# A minibinder and an FR47-like protein, side chain by side chain

Our target is an FR47-like protein from Bifidobacterium scardovii, or possibly one domain of it: MIGPMDDRAAALLPEFLYEVIFQPEEGKRLPRTVIRQPELWRYIEGFGGRPGDCGMAAVIDGTVVGAAWSRLMRGYGYVDDGTPELAVALYPGYRGRGIGGRLLRALFAELRDRGFRSVSLSVQHANPAHALYRRLGFVEVRAMPDESIMTLRLAADDGVR

Our starting design is an 86-residue minibinder: GFDERFEAEAEKLLNNLRQALQMHREEVEAGSGDTPRQRAEPVDQIIFRRQIAAYLLISKYEDKVDPDAIGRFQEAFVDIVEDFFQ

The predicted pose of the binder on its target:
């Protein structure tokens, strides 16, 4: 079940932020304290308290298994002050089942209802999520050797829901 | 072998760092107006993302390659960052 992020799901954002970090399976995992670095913490710090904060959660069998959320901020995916930047994560056992796409579509619908014209993100090219974003209609607006900033236009005539 | 693969991946990461820092410099220099400067990626973000990549690369090879090769890679990474700020 996909629905608006509540306090229970928001409390799990540190865990989901860690899962956003693209880490190949080989080698040691990053220490969980890495999410406290300003470059990452800004994605979740006081979430729900800033204008434009918006989040969706996925619940299976009473357990929050993933989230998609967005925030107006100057992060890796920044394009302008009116475009929120999104993140999406699922616990590893729930990836590859279409849940990420459903989370994102629910987030887009809510952002559209709130009057946002677009949403942005940053993605490393090696991250499998890059293909998902293209399938959802994101286009690259800035390409670098190993990463891109992408945007999706949120318009009523683009999204018959 | 592992040493050759590590050196190739390390060289690729170091070149990626150089290119990203050079792109930042070019964007700042070209942006004597507001719009290009507003879109320039902050240098701290550029470095942090590559520090994460470096950690993961070292972790992948840590017990499989000559420790001196890891040390040289770490020194090269620091040198690139320091040179950018000089």
């Amino acid at each position: 079940m996909i629905g608006p992020m509540d306090d229970r799901a928001a409390a799990l954002l540190p865990e989901f932020l860690y899962e956003v970090i693209f880490q190949p399976e080989e080698g040691k995992r990053l220490p969980r304290t890495v999410i406290r670095q300003p470059e990452l913490w800004r994605y979740i710090e006081g979430f729900g308290g800033r204008p434009g904060d918006c989040g969706m959660a996925a619940v299976i069998d009473g357990t929050v298994v993933g989230a998609a959320w967005s925030r107006l901020m100057r992060g890796y995916g920044y394009v302008d002050d009116g475009t929120p930047e999104l993140a999406v994560a699922l616990y590893p056992g729930y990836r590859g089942r279409g849940i990420g796409g459903r989370l994102l579509r629910a987030l887009f619908a809510e952002l559209r209802d709130r009057g946002f014209r677009s949403v942005s993100l940053s993605v490393q090219h090696a991250n499998p999520a890059h293909a998902l974003y293209r399938r959802l209609g994101f286009v690259e607006v800035r390409a670098m050797p190993d990463e891109s900033i992408m945007t999706l236009r949120l318009a009523a005539d683009d999204g018959v829901r | 072998g592992f040493d050759e693969r590590f050196e190739a991946e390390a060289e690729k990461l170091l070149n990626n760092l150089r290119q990203a820092l050079q792109m930042h410099r070019e964007e700042v220099e070209a942006g004597s107006g507001d719009t290009p400067r507003q879109r320039a990626e902050p240098v701290d973000q550029i470095i942090f993302r590559r520090q994460i990549a470096a950690y993961l690369l070292i972790s992948k090879y840590e017990d499989k390659v000559d420790p001196d090769a890891i040390g040289r890679f770490q020194e090269a990474f620091v040198d690139i960052v320091e040179d950018f700020f000089q």

Let's walk across the site, which is mostly loops. The binder's first helix lies along the target's Arg142, Met144, Pro145 and Asp146. Its second helix passes the target's Tyr76 and Glu147, covers a largely hydrophobic patch around Leu40, Val34 and Leu30, and ends near Glu26 and Lys28.

Keep in mind that both the structures and the changes in binding are computed by a model, and none is measured. Each mutant of the binder is built from the best design so far and compared with it.

## The hydrophobic patch

We begin with two mutations, phenylalanine 48 to isoleucine and glutamate 62 to aspartate. Predicted binding is much weaker. Originally, the binder's Phe48 rests against target residues Val34, Gln37, Glu39 and Leu40, and its Glu62 forms a salt bridge with the target's Lys28. The mutant cannot be placed reliably on the target, so we cannot say whether reshaping the hydrophobic side chain or shortening the acid matters more.

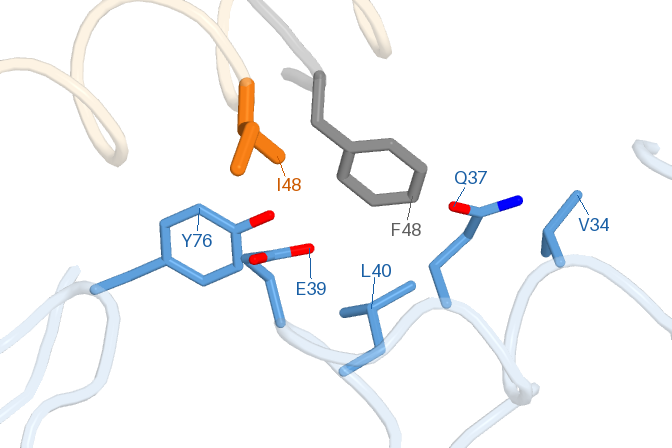
Phenylalanine 48 to isoleucine, with the old side chain in gray, the new one in orange, and target residues Val34, Gln37, Glu39, Leu40 and Tyr76 in blue. In every panel, a dashed line is a polar contact in that particular model; the discussion ignores those that don't recur across predictions.

Next we pair glutamate 27 to serine with phenylalanine 48 to leucine. This is expected to be a far weaker binder. Serine has no charge to continue the salt bridge from the binder's Glu27 to the target's Arg142, and leucine offers less surface than phenylalanine. With no trustworthy structure, we cannot divide the blame.

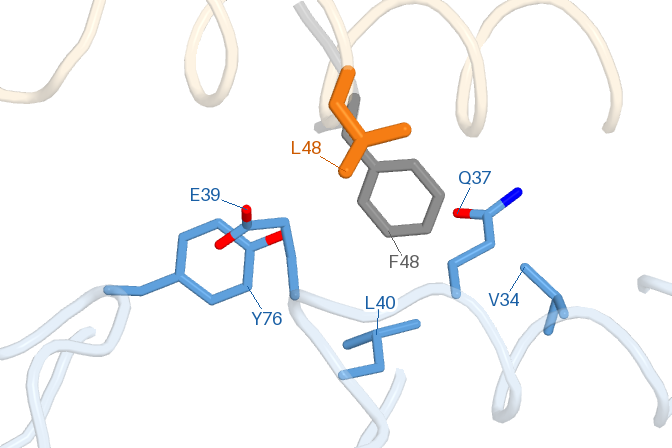
Phenylalanine 48 to leucine, among the target's Val34, Gln37, Glu39 and Leu40.

Now take leucine 56 to lysine, alone. It is predicted to destabilize the complex severely. The binder's Leu56 sits against the target's Gln23 and Leu30. The mutant's position is uncertain, but a reasonable inference is that a charge is costly on this partly greasy surface.

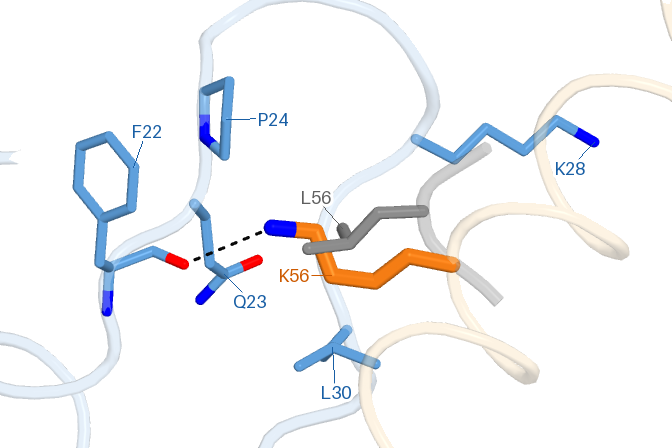
Leucine 56 to lysine, near target residues Phe22, Gln23, Pro24 and Leu30.

What about glutamate 27 to aspartate, phenylalanine 48 to tryptophan and serine 59 to isoleucine? Together they are expected to hurt badly, and no convincing arrangement of the complex emerges. Isoleucine lacks the hydroxyl that lets the binder's Ser59 hydrogen-bond to the backbone of the target's Lys28. Tryptophan may also crowd the patch, and aspartate has less reach, but these effects are not separated.

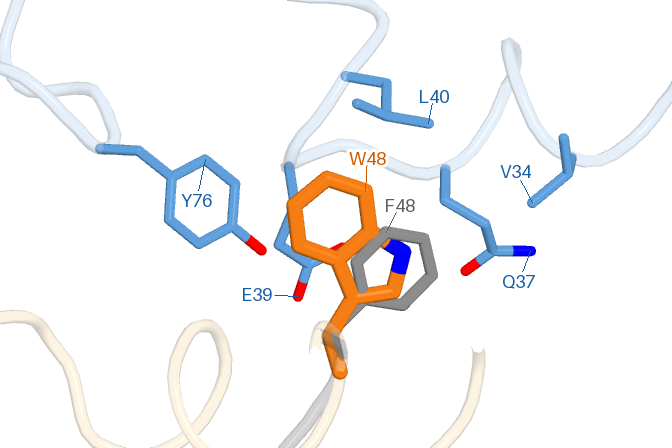
Phenylalanine 48 to tryptophan, overlaid on the earlier design's pose beside the target's Val34, Gln37, Glu39 and Leu40.

## Along the second helix

Here we change aspartate 44 to arginine. Predicted binding is much stronger. Both side chains only graze the target's Glu39, so direct contact explains little, although replacing a negative charge with a positive one near an acid plausibly helps.

Elsewhere, the binder's Asp34 and Gln38 pick up the target's Arg74, by a salt bridge and by packing. The binder's Glu41 trades an uncomfortable approach to the target's Glu147 for a salt bridge with the target's Arg42, while the binder's Asn16 loses a hydrogen bond. We carry Arg44 forward.

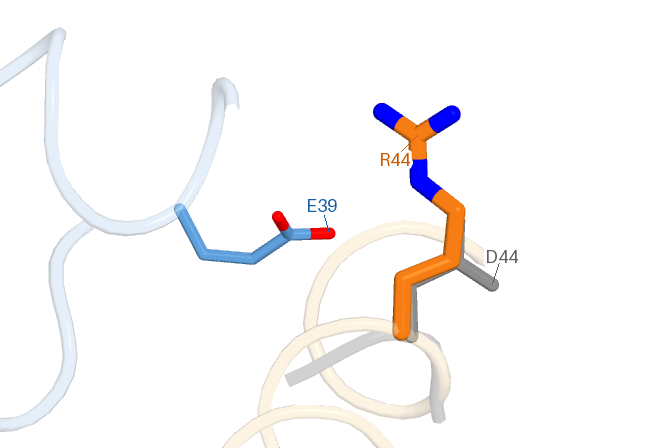
Aspartate 44 to arginine, next to the target's Glu39.

Farther along comes tyrosine 55 to leucine, which is expected to hurt. The binder's ring covers both Leu30 and Pro31 of the target, whereas leucine reaches only Leu30. Other contacts shift too, but aromatic rings pack well on proline, and that loss is a likely cost.

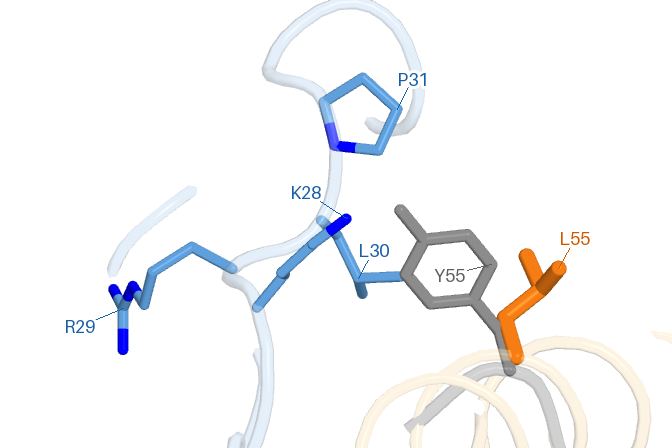
Tyrosine 55 to leucine, facing target residues Lys28, Arg29, Leu30 and Pro31.

Suppose we combine glutamine 45 to arginine with tyrosine 55 to asparagine. Predicted binding is weaker. The binder's Arg45 retains glutamine's contacts with the target's Arg74, Gly75 and Tyr76 and adds a backbone hydrogen bond, but brings its positive charge near the target's Arg42. Meanwhile, the binder's Asn55 scarcely reaches the target's Leu30, and its Asp34 and Glu41 lose their salt bridges. Repulsion and lost packing could both contribute.

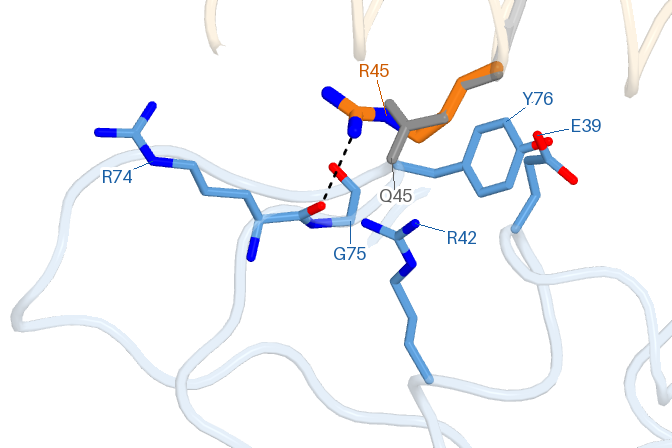
Glutamine 45 to arginine, with the target's Arg42, Arg74, Gly75 and Tyr76.

Our next mutant carries phenylalanine 48 to methionine and glutamate 62 to valine. The pair is predicted to destabilize the complex. Methionine still touches the target's Gln37 and Glu39 but misses the hydrophobic Val34 and Leu40, and valine gives up the salt bridge to the target's Lys28. A new bridge from the binder's Arg44 to the target's Glu39 apparently does not compensate.

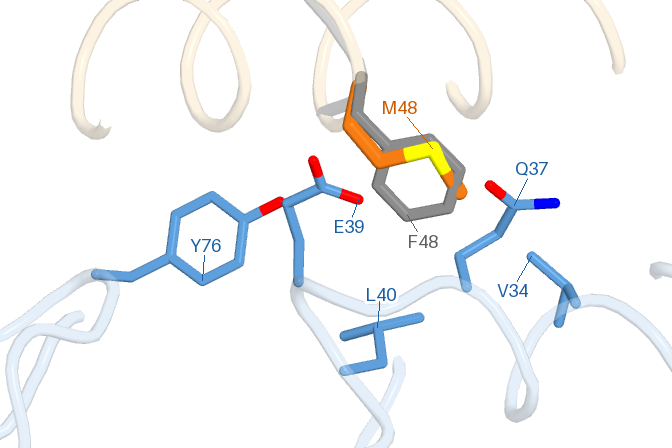
Phenylalanine 48 to methionine, beside target residues Val34, Gln37, Glu39 and Leu40.

With leucine 56 to glutamine, we get what is expected to be a weaker binder. Leucine's packing on the target's Gln23 and Leu30 fades to glancing contact. Glutamine is neutral, which suggests that avoiding charge is not enough here and that nonpolar packing itself matters.

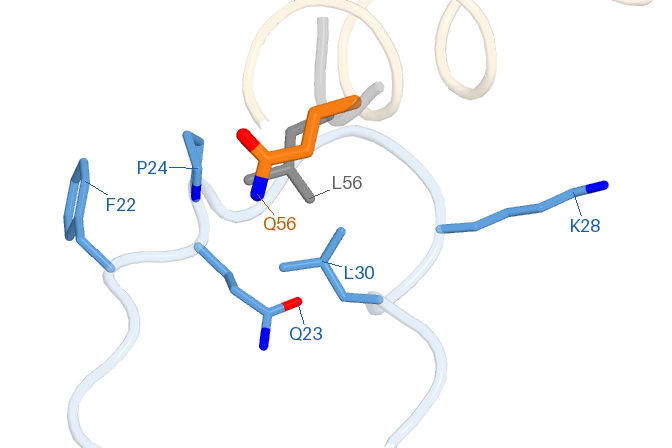
Leucine 56 to glutamine, near the target's Phe22, Gln23, Pro24 and Leu30.

## Around the target's Tyr76 and Gln124

Consider arginine 44 to glutamine, glutamine 45 to methionine and arginine 49 to glutamine. Predicted binding is far weaker. The binder's Arg49 is a busy residue: on the target, it packs against Tyr76 and Gln124, hydrogen-bonds to Ser122 and pairs with the charge of Glu147. Glutamine manages only the Tyr76 packing and a hydrogen bond to Glu147.

The binder also loses its hydrogen bonds at position 45 and its charge at 44. Removing two arginines near target acids is probably costly, though no single mutation is isolated.

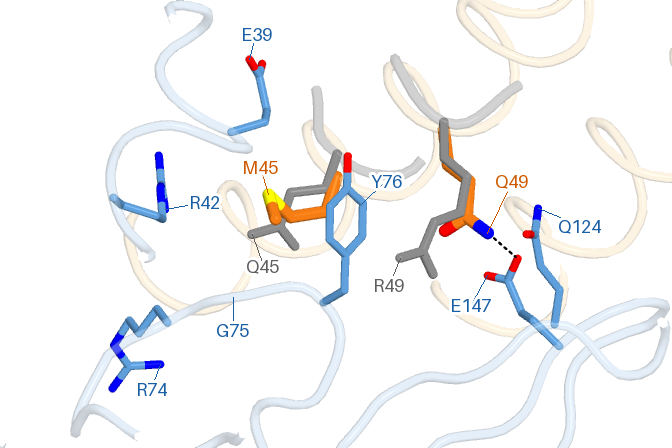
Glutamine 45 to methionine and arginine 49 to glutamine, with target residues Arg74, Gly75, Tyr76, Gln124 and Glu147.

Now we put phenylalanine 48 to leucine together with alanine 53 to asparagine. This is predicted to stabilize the complex. Leucine lets go of the target's Val34 but holds Gln37, Glu39 and Leu40. Asparagine hydrogen-bonds to the target's Gln124, where alanine had no lasting contact, and the binder's Arg44 and Gln45 settle against the target's Glu39, the arginine forming a salt bridge.

Notice that we met this leucine earlier, with a different partner mutation and before Arg44, and saw the opposite outcome. One combination cannot settle a residue's worth. We keep both mutations.

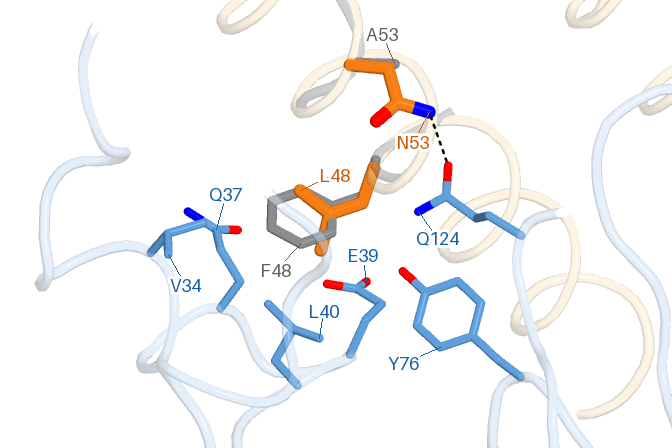
Phenylalanine 48 to leucine and alanine 53 to asparagine, with the target's Val34, Gln37, Glu39, Leu40 and Gln124.

## The target's acidic pair, Asp146 and Glu147

The next mutant has alanine 20 to lysine, proline 42 to alanine and arginine 50 to methionine. It is expected to be a stronger binder. Where alanine only brushed the target's Met144, the binder's Lys20 lies against it and forms salt bridges with the target's Asp146 and Glu147. Those are the very acids that the binder's Arg50 gives up on becoming methionine, so the job passes from one helix to the other.

The binder's position 42 has no persistent contact either way, and its Gln45 and Arg49 each lose a hydrogen bond. Lysine may be better placed for these acids, but the credit belongs to the set, and all three go forward.

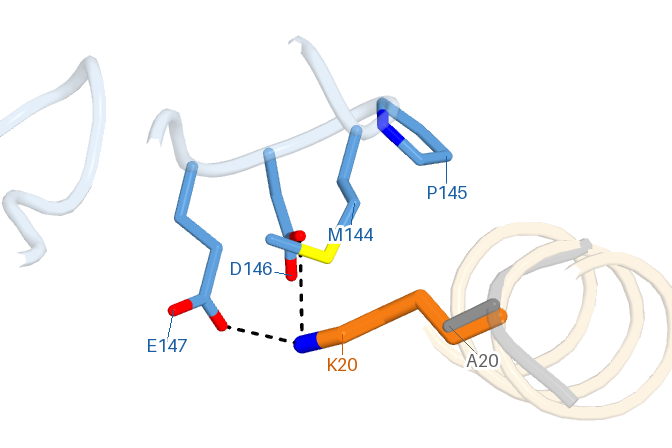
Alanine 20 to lysine, alongside target residues Met144, Pro145, Asp146 and Glu147.

From there we try methionine 50 to phenylalanine. Predicted binding is essentially unchanged. Methionine hardly meets the target's Asp146, and phenylalanine finds no stable partner, so the ring seems to have nothing to add. The binder's Gln45 gains a hydrogen bond to the target's Tyr76 backbone without evident benefit. Methionine stays.

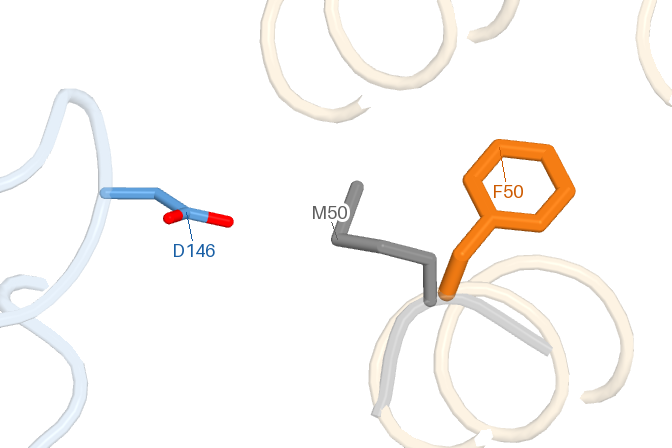
Methionine 50 to phenylalanine, near the target's Asp146.

## Across the site, from Leu30 to Arg142 on the target

We turn to leucine 56 to glutamate. It is expected to hurt greatly, and the mutant has no dependable placement. As with lysine, we are putting a charge where leucine packed against the target's Gln23 and Leu30. Both signs fare poorly, as does neutral glutamine to a lesser degree, which points to a need for hydrophobicity.

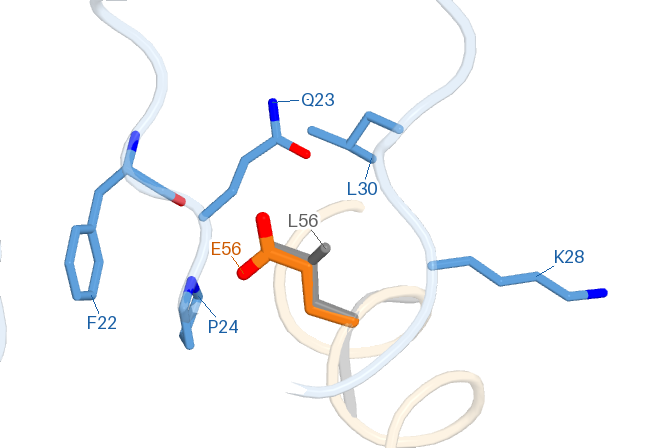
Leucine 56 to glutamate, superimposed on the earlier design's pose by the target's Phe22, Gln23, Pro24 and Leu30.

Now take glutamate 27 to aspartate with arginine 44 to lysine. Predicted binding stays about level. The shorter acid still pairs with the target's Arg142, while lysine touches the target's Glu39 without arginine's salt bridge. The binder's Glu41 gains an attraction to the target's Arg42 and a repulsion from its Glu39, so the changes may roughly cancel. Neither mutation is kept.

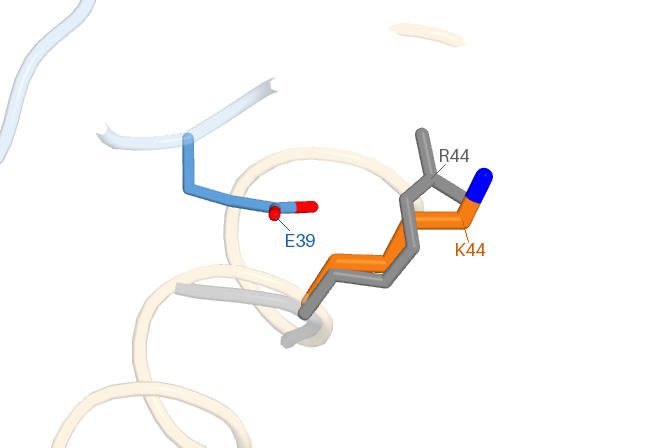
Arginine 44 to lysine, beside the target's Glu39.

## What this target wants

The best design overall carries Lys20, Ala42, Arg44, Leu48, Met50 and Asn53. Its interface is modelled with confidence, and its predicted binding is much stronger than that of the starting design.

Here is its sequence: GFDERFEAEAEKLLNNLRQKLQMHREEVEAGSGDTPRQRAEAVRQIILRMQINAYLLISKYEDKVDPDAIGRFQEAFVDIVEDFFQ

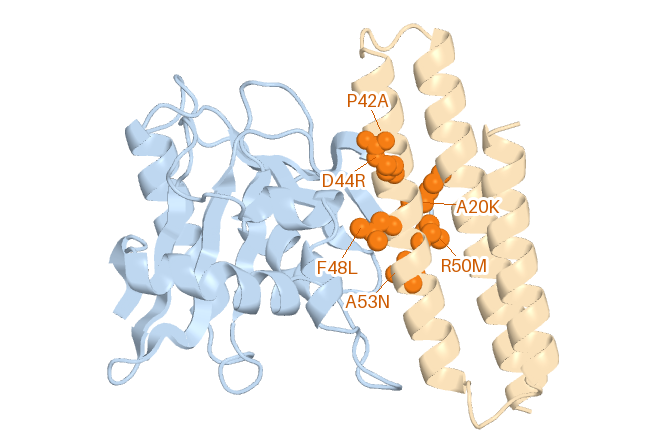
The whole final complex, with the target in pale blue, the binder in pale orange and the side chains that differ from the start as orange spheres.

So what do the predictions favor? First, positive charge facing the target's acids. The clearest case is binder position 44, near the target's Glu39, where arginine is much preferred to aspartate and lysine appears acceptable. The binder's Lys20 and Arg49 serve the target's Asp146 and Glu147 region, though that evidence comes from combined mutations.

Second, they favor hydrophobic cover: leucine at binder position 56, tyrosine at 55 over the target's Leu30 and Pro31, and leucine or phenylalanine at 48, reaching the target's Leu40. The binder's Ile52 shares this surface but is untested.

Third, the favored design has well-matched polar partners. Binder Gln45 meets target Tyr76, binder Asn53 meets target Gln124, and acids at binder positions 27 and 62 meet the target's Arg142 and Lys28.

The predictions argue against a polar or charged residue at binder position 56, a smaller side chain at 55, an acid at 44 and, less certainly, a positive charge at 45, close to the target's Arg42.